Redesigning a small helical binder against a CcmL/EutN shell protein

The target is a microcompartment protein of the CcmL/EutN family, from Oceanotoga; proteins of this family form the pentamers that cap the corners of bacterial microcompartment shells. The sequence used here may be one domain of it. The binder is a 70-residue helical miniprotein. Everything below, structures and outcomes alike, is computed from models of the two chains together, and nothing has been measured.

Target sequence: MFKSIGIIETRSIAFGYEIADKLLKDYDVELLQCKTKCPGKFIIIICSDTQNVNDAIISIKRHKNLIGNLLISDAHQKLIDGLKNKFDTYKNGAIGIVESLDIVTGINSLNKILKNNNVNLLKLNPSIMIGGKCYFIINGDLSSVEQAIFGGIDKKRLQTSVIANPDTELISKL

Starting binder sequence: HLSNEEKFEIYYKEAKRLAAENPDDPDFQYLYEYIQMVGDYMEDGDADDDRLDYLLGQGAYLIEYLEARQ

Co-folded model of the target and the binder:
């Protein structure tokens, strides 16, 4: 059974902590992220079955401090692990780097790649710069990485690169 | 209530103006680039309304923040 992810952003850090505590107490959800996000926002990412995530989001949907919320269904386990800072280890092969201007575009693209391709996830950085620029790094044999990036996602809103045989010093800095 | 298309038109004009007034500030340039990406998403034939609402809410917050900093 795949799990769903709930993303919640608030304009108040204090309210963000209060909401996260309430959601954990009222719903059987796992907290994947609960932290400040530039500029002055707070992000909460929860994981559970789809109904439970949806019910959790609905319970807070009308609060004045919410910037936005979104449900992402059928999340791949490697995506969930990556949001908890747990990644695969590079052994060999190519890497693919994918960059998006927002976290939701990045997460949706990564989820599609992971579901449709046999690749490893080496890095996921969901929030860079003001507004949440996102990137991730996948790994596999060259054909799998190329299929994932060129055949599997809508590149119109993404920046991508494929490195067929990455230098070991580059890998050590991931 | 404004439609998502109406919100986008407003946010696009504001983001463009803010970027033009602050050409050397990467935060203002990012805001404009972000709103352009939202526009590209809207032009897709199967854009998801919930995702679009999320993206526009982020854009609105960023515009408010950067305008106050100006």

The site on the target is mixed. One part is greasy: Ile7, Ile67 and Leu70 on strands, with Ile103 and Val104 on a helix. Around it lie Glu9 and Lys41, also on strands, and Arg11 and Pro39 in loops. Further along, loops supply Leu101, Asp102, Ile130 and Gly131, and then a charged corner of Asp154, Lys156 and Arg157. The binder covers this with its second and third helices. In the starting model, helix 2 places Tyr30, Tyr34 and Met37 over the Leu101 and Ile130 loops and Asp44 beside Arg157. Helix 3 places Tyr54 on the greasy patch and Tyr61 by Pro39 and Lys41.

Each round makes one or two changes to the incumbent, the best design so far. A change stays only if the new design is predicted to beat it.

Round 1. The change is aspartate 40 to serine, on helix 2. Introducing it is predicted to raise binding to the target, so serine 40 is carried forward. The aspartate rests against the target's Arg157 without a modelled hydrogen bond. The serine still touches Arg157 and now hydrogen-bonds to it through both its backbone and its side chain. Nearby, the binder's Asp44 adds a salt bridge with the target's Lys156, while Glu33 loses its contact with Leu101. The new hydrogen bonds probably account for some of the gain.

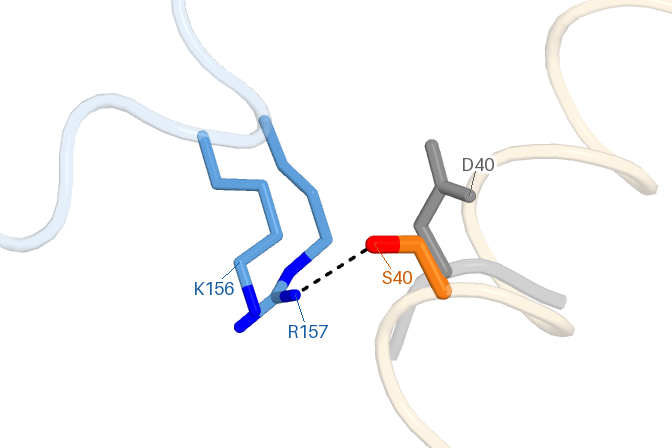
Close-up of aspartate 40 to serine, with the old side chain in gray, the new one in orange and the target's Lys156 and Arg157 in blue. Each close-up shows one of several predicted models, with close polar atoms joined by dashes; the text follows the consensus of the predictions, so the two can differ.

Round 2. The change is tyrosine 65 to tryptophan, on helix 3. Put simply, it makes this binder stick to the target just as before, by prediction, and the incumbent stays. Tyrosine 65 lies against the target's Pro39, and so does the tryptophan. One large aromatic ring replaces another on the same proline, which may be why little changes. The neighboring Leu66 loses its contact with Ile130, at no visible cost.

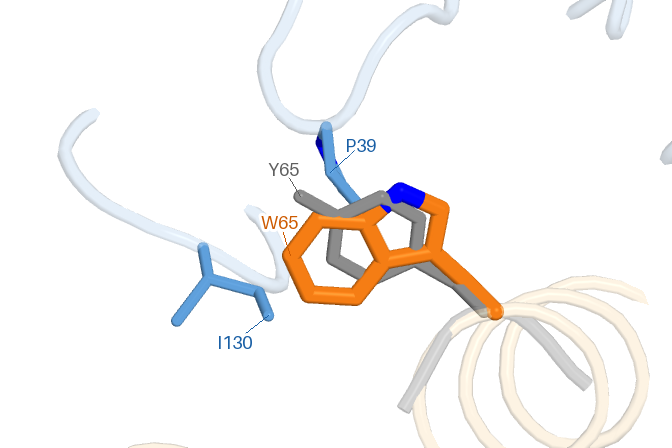
Close-up of tyrosine 65 to tryptophan beside the target's Pro39 and Ile130.

Round 3. The change is tyrosine 61 to glutamate, on helix 3. The glutamate variant is predicted to be no different from the incumbent in binding, so tyrosine 61 remains. The tyrosine touches Arg11, Pro39, Lys41 and Ile67 on the target, and its side chain hydrogen-bonds to the backbone of Pro39. The glutamate gives up Pro39 but forms salt bridges with Arg11 and Lys41 and keeps touching Ile67. A negative charge between two positive ones plausibly makes up for the lost aromatic contact.

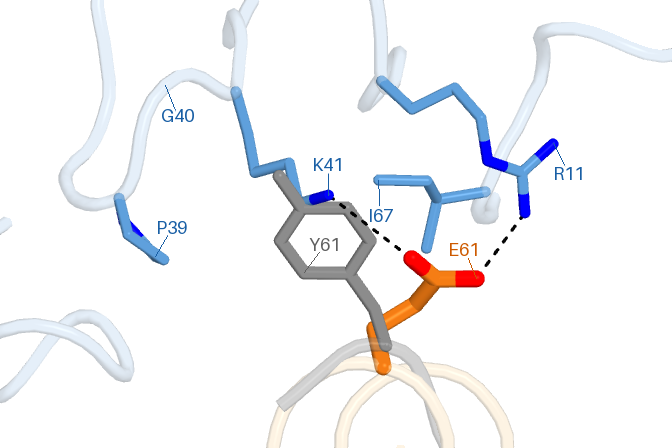
Close-up of tyrosine 61 to glutamate among the target's Arg11, Pro39, Lys41 and Ile67.

Round 4. It is tyrosine 54 to histidine, on helix 3, whose consequences are reported here: predicted binding worsens, and the change is dropped. Tyrosine 54 sits in the middle of the greasy patch, touching Ile7, Gly68, Asn69, Leu70, Ile103 and Val104 and hydrogen-bonding to Glu9. The histidine keeps only Gly68, Asn69 and Leu70. Being smaller and more polar, it likely fills this part of the target less well.

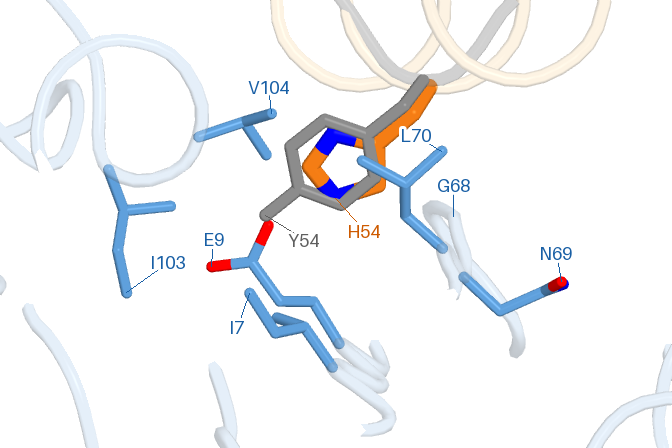
Close-up of tyrosine 54 to histidine against the target's Ile7, Glu9, Leu70, Ile103 and Val104.

Round 5. Two changes come together: proline 26 to tryptophan, on helix 2, and tyrosine 61 to glutamine. For the binder carrying both, association with the target is predicted to be disfavored relative to the incumbent, which stays. Residue 26 has no steady contact with the target before or after. At 61, the glutamine hydrogen-bonds to Lys41 and touches Ile67, but loses Arg11 and Pro39. Unlike glutamate, it brings no charge to offset that loss, which may matter, though the pair cannot be separated.

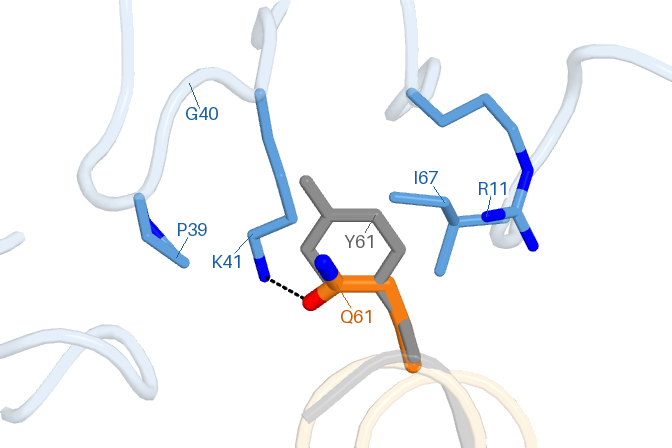
Close-up of tyrosine 61 to glutamine, with the target's Arg11, Pro39, Lys41 and Ile67.

Round 6. The change is arginine 51 to tyrosine, on helix 3. Introducing it is predicted to leave binding to the target intact, and the incumbent is kept. The arginine touches Val104 and hydrogen-bonds to Thr105. The tyrosine does both, adds a contact with Leu70, and also hydrogen-bonds to the backbone of Thr105. On paper that is a richer set of contacts, and they do not explain why the prediction fails to move.

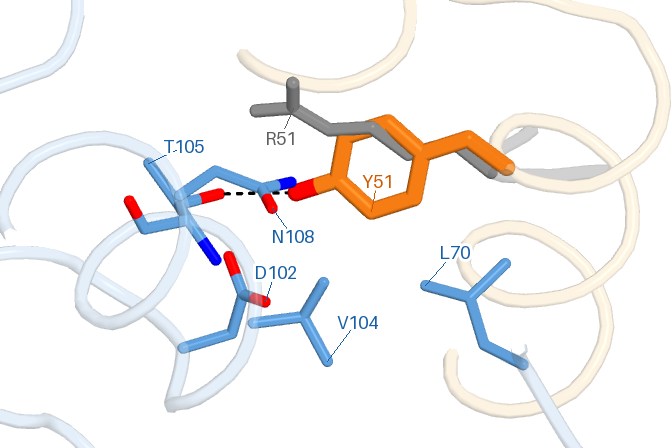
Close-up of arginine 51 to tyrosine near the target's Leu70, Val104 and Thr105.

Round 7. Two changes are made: serine 40 to glutamate and tyrosine 65 to methionine. Put simply, the pair makes this binder stick to the target less tightly, by prediction, and neither is kept. The glutamate loses both hydrogen bonds to Arg157 and is left with only slight contact with Lys156 and Arg157. The methionine still lies against Pro39. The loss at 40 is the more visible one, but the round does not isolate it.

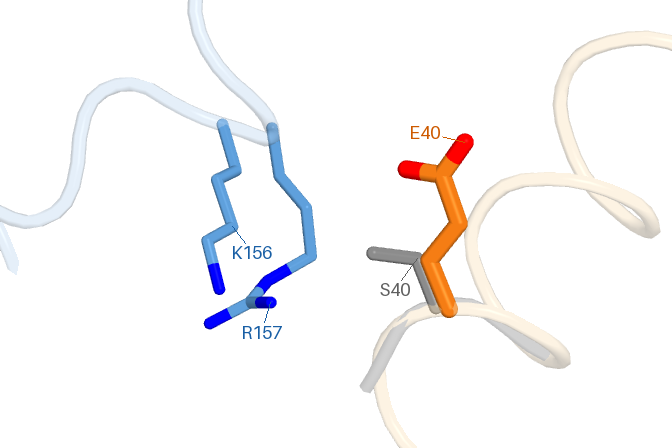
Close-up of serine 40 to glutamate near the target's Lys156 and Arg157.

Round 8. Two changes on helix 2 come together: tyrosine 30 to lysine and methionine 37 to tryptophan. The double variant is predicted to be a far weaker binder than the incumbent, which stays. In the incumbent, the side chain of tyrosine 30 hydrogen-bonds to the backbones of Leu101 and Gly131 and lies against Ile130, while methionine 37 touches Leu101, Asp102 and Arg157. The model of the variant is too uncertain for its new contacts to be read. Lysine cannot supply the tyrosine's aromatic ring, which may contribute, but the blame cannot be divided.

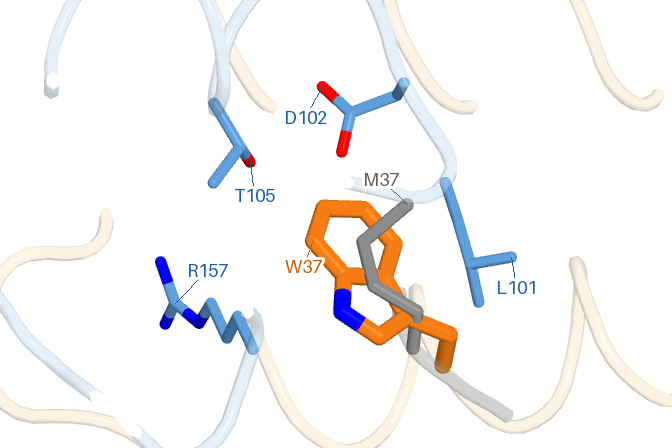
Close-up of methionine 37 to tryptophan near the target's Leu101, Asp102 and Arg157.

Round 9. It is glutamate 33 to arginine, on helix 2, whose consequences are reported here: predicted binding improves, and arginine 33 joins the incumbent. The glutamate has only a glancing contact with the target's Leu101; the longer arginine lies against it more firmly. Elsewhere, the binder's Tyr41 gains a hydrogen bond to Thr105 while Arg51 loses its own. One firmer contact is a thin explanation, so the cause stays open.

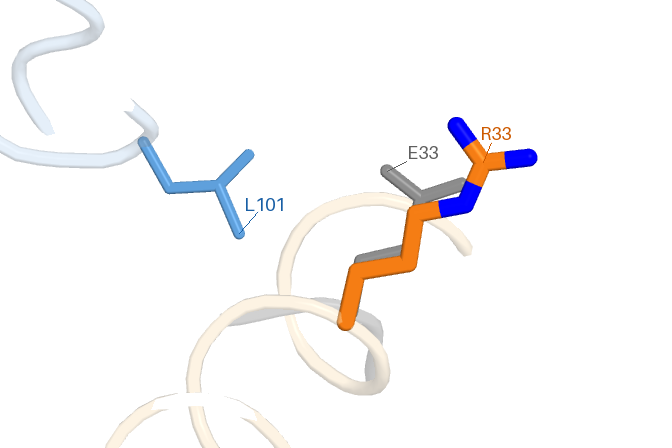
Close-up of glutamate 33 to arginine beside the target's Leu101.

Round 10. Two changes on helix 3 come together: arginine 51 to methionine and glutamine 58 to asparagine. For the binder carrying both, association with the target is predicted to be strongly favored over the incumbent, and both are carried forward. The arginine touches only Val104 by now; the methionine touches Val104 and Leu70. The glutamine hydrogen-bonds to Glu9 and Lys41, and the shorter asparagine keeps only Lys41. A nonpolar side chain suits two nonpolar neighbors, a likely part of the gain, but the pair was not tested apart.

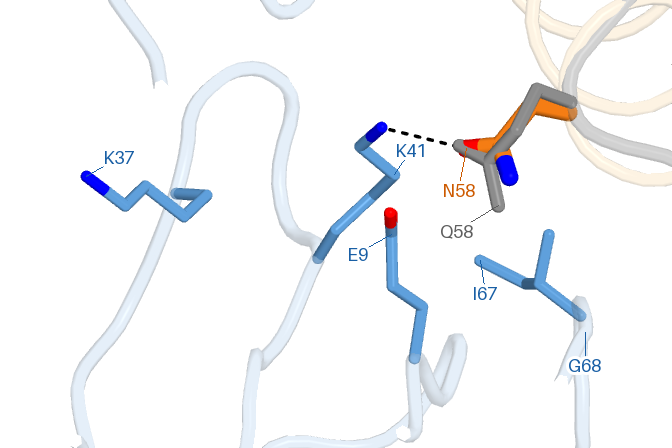
Close-up of glutamine 58 to asparagine near the target's Glu9 and Lys41.

Round 11. The change is glycine 57 to phenylalanine, on helix 3. The phenylalanine variant is predicted to be a weaker binder than the incumbent, so glycine 57 stays. The glycine comes only slightly near Ile67, whereas the phenylalanine lies firmly against it. Meanwhile, the binder's Met51 loses its contact with Leu70. Perhaps there is too little room here for a large ring, so that the new contact costs more than it brings.

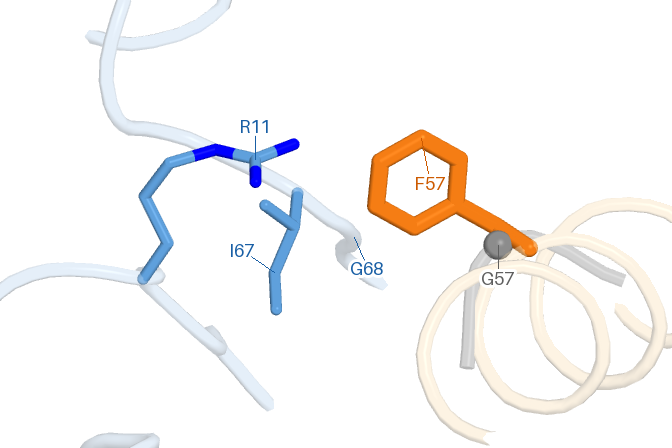
Close-up of glycine 57 to phenylalanine near the target's Arg11, Ile67 and Gly68.

Round 12. The change is serine 3 to threonine, in the loop at the start of the binder. Introducing it is predicted to leave binding to the target intact, and the incumbent stands. Neither side chain has a steady contact with the target. The swap is also mild, one small hydroxyl-bearing residue for another.

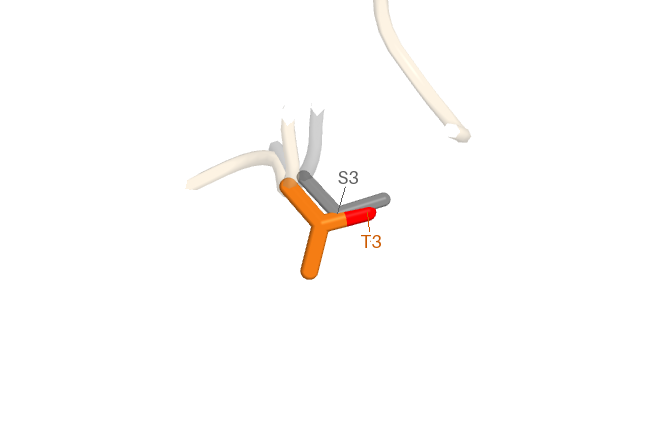
Close-up of serine 3 to threonine, with no target residue close enough to be drawn.

Round 13. The change is aspartate 48 to serine, in the loop between helices 2 and 3. Put simply, it makes this binder stick to the target just as before, by prediction, and it is not adopted. Neither residue steadily touches the target, so losing the negative charge here seems to matter little. Small shifts appear elsewhere: Arg33 regains Leu101 and Leu66 loses Ile130.

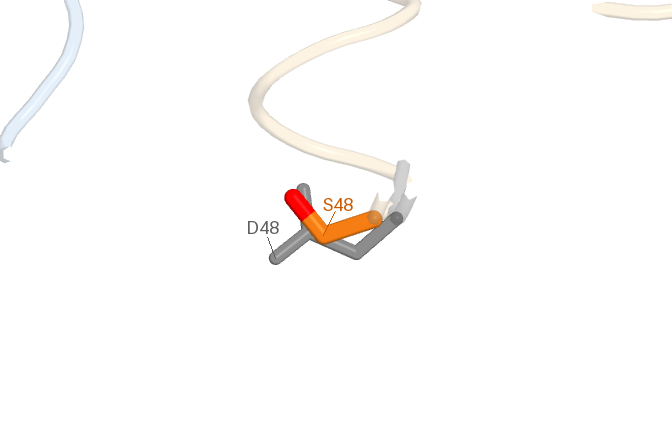
Close-up of aspartate 48 to serine, with no target residue close enough to be drawn.

Round 14. It is arginine 17 to lysine, on helix 1, whose consequences are reported here: predicted binding holds, and the incumbent remains. This helix lies away from the interface, and neither side chain steadily touches the target. The positive charge is kept as well, so a flat result is unsurprising.

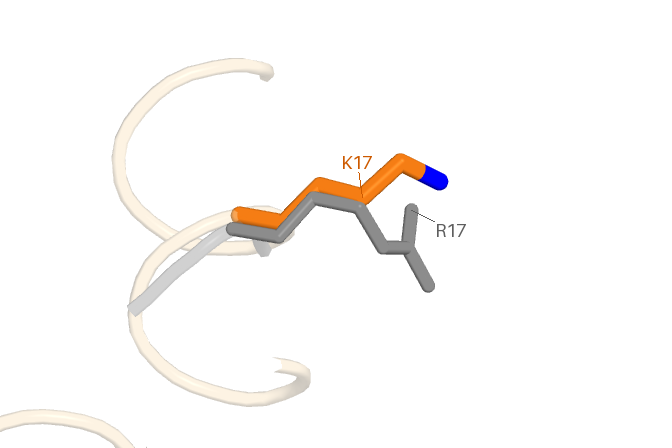
Close-up of arginine 17 to lysine, with no target residue close enough to be drawn.

Round 15. Two changes come together: serine 40 to glutamate, and aspartate 50 to threonine at the start of helix 3. The double variant is predicted to be a far weaker binder than the incumbent, and neither change is kept. As before, glutamate 40 loses the hydrogen bonds to Arg157 and has only slight contact with Lys156 and Arg157. Residue 50 stays marginal to Leu70 either way. Asn58 and Leu62 both gain contacts with Gly131, evidently without rescuing the design. The lost hydrogen bonds may contribute, but the pair leaves the shares unknown.

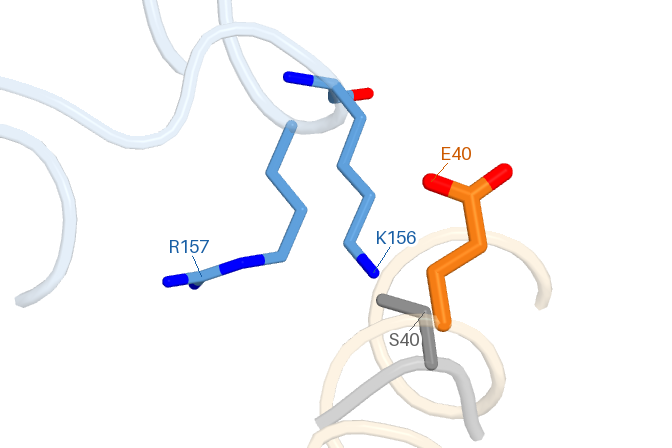
Close-up of serine 40 to glutamate near the target's Lys156 and Arg157.

The best design overall is the one from round 10. It carries serine 40, arginine 33, methionine 51 and asparagine 58, and is predicted to bind far more strongly than the starting binder.

Final binder sequence: HLSNEEKFEIYYKEAKRLAAENPDDPDFQYLYRYIQMVGSYMEDGDADDDMLDYLLGNGAYLIEYLEARQ

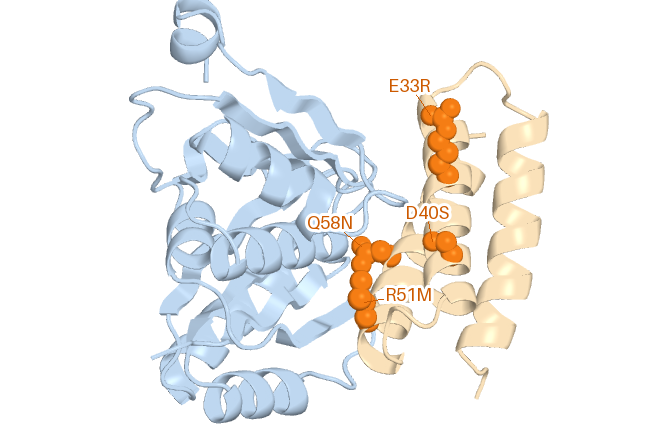
The whole final complex, with the target in pale blue, the binder in pale orange and the side chains that differ from the start as orange spheres.

What does this target want from a binder? The predictions favor a large aromatic at position 54, where tyrosine covers the greasy patch and reaches Glu9; histidine there is predicted to be worse. Beside it, position 51 accepts arginine or tyrosine equally, and methionine, which meets Leu70 and Val104, came in with the largest predicted gain, though asparagine 58 arrived with it.

By Arg11 and Lys41, position 61 favors either tyrosine or a negative charge. Neutral glutamine looks poorer, with the caution that it was tried only alongside a change at 26. Position 65 needs something to cover Pro39, and tyrosine and tryptophan serve equally well.

At the Arg157 corner, the predictions favor a small hydrogen-bonding serine at position 40. Aspartate was weaker, and glutamate appeared in two losing pairs, so opposite charge alone is no guarantee. Arginine at 33 is favored over glutamate, although its contact with Leu101 comes and goes between models.

Things to avoid are bulk at glycine 57 and, more tentatively, replacing tyrosine 30 and methionine 37 together. Changes at positions 3, 17 and 48, away from the target, are expected to do little, so effort is better spent on the two helices that face it.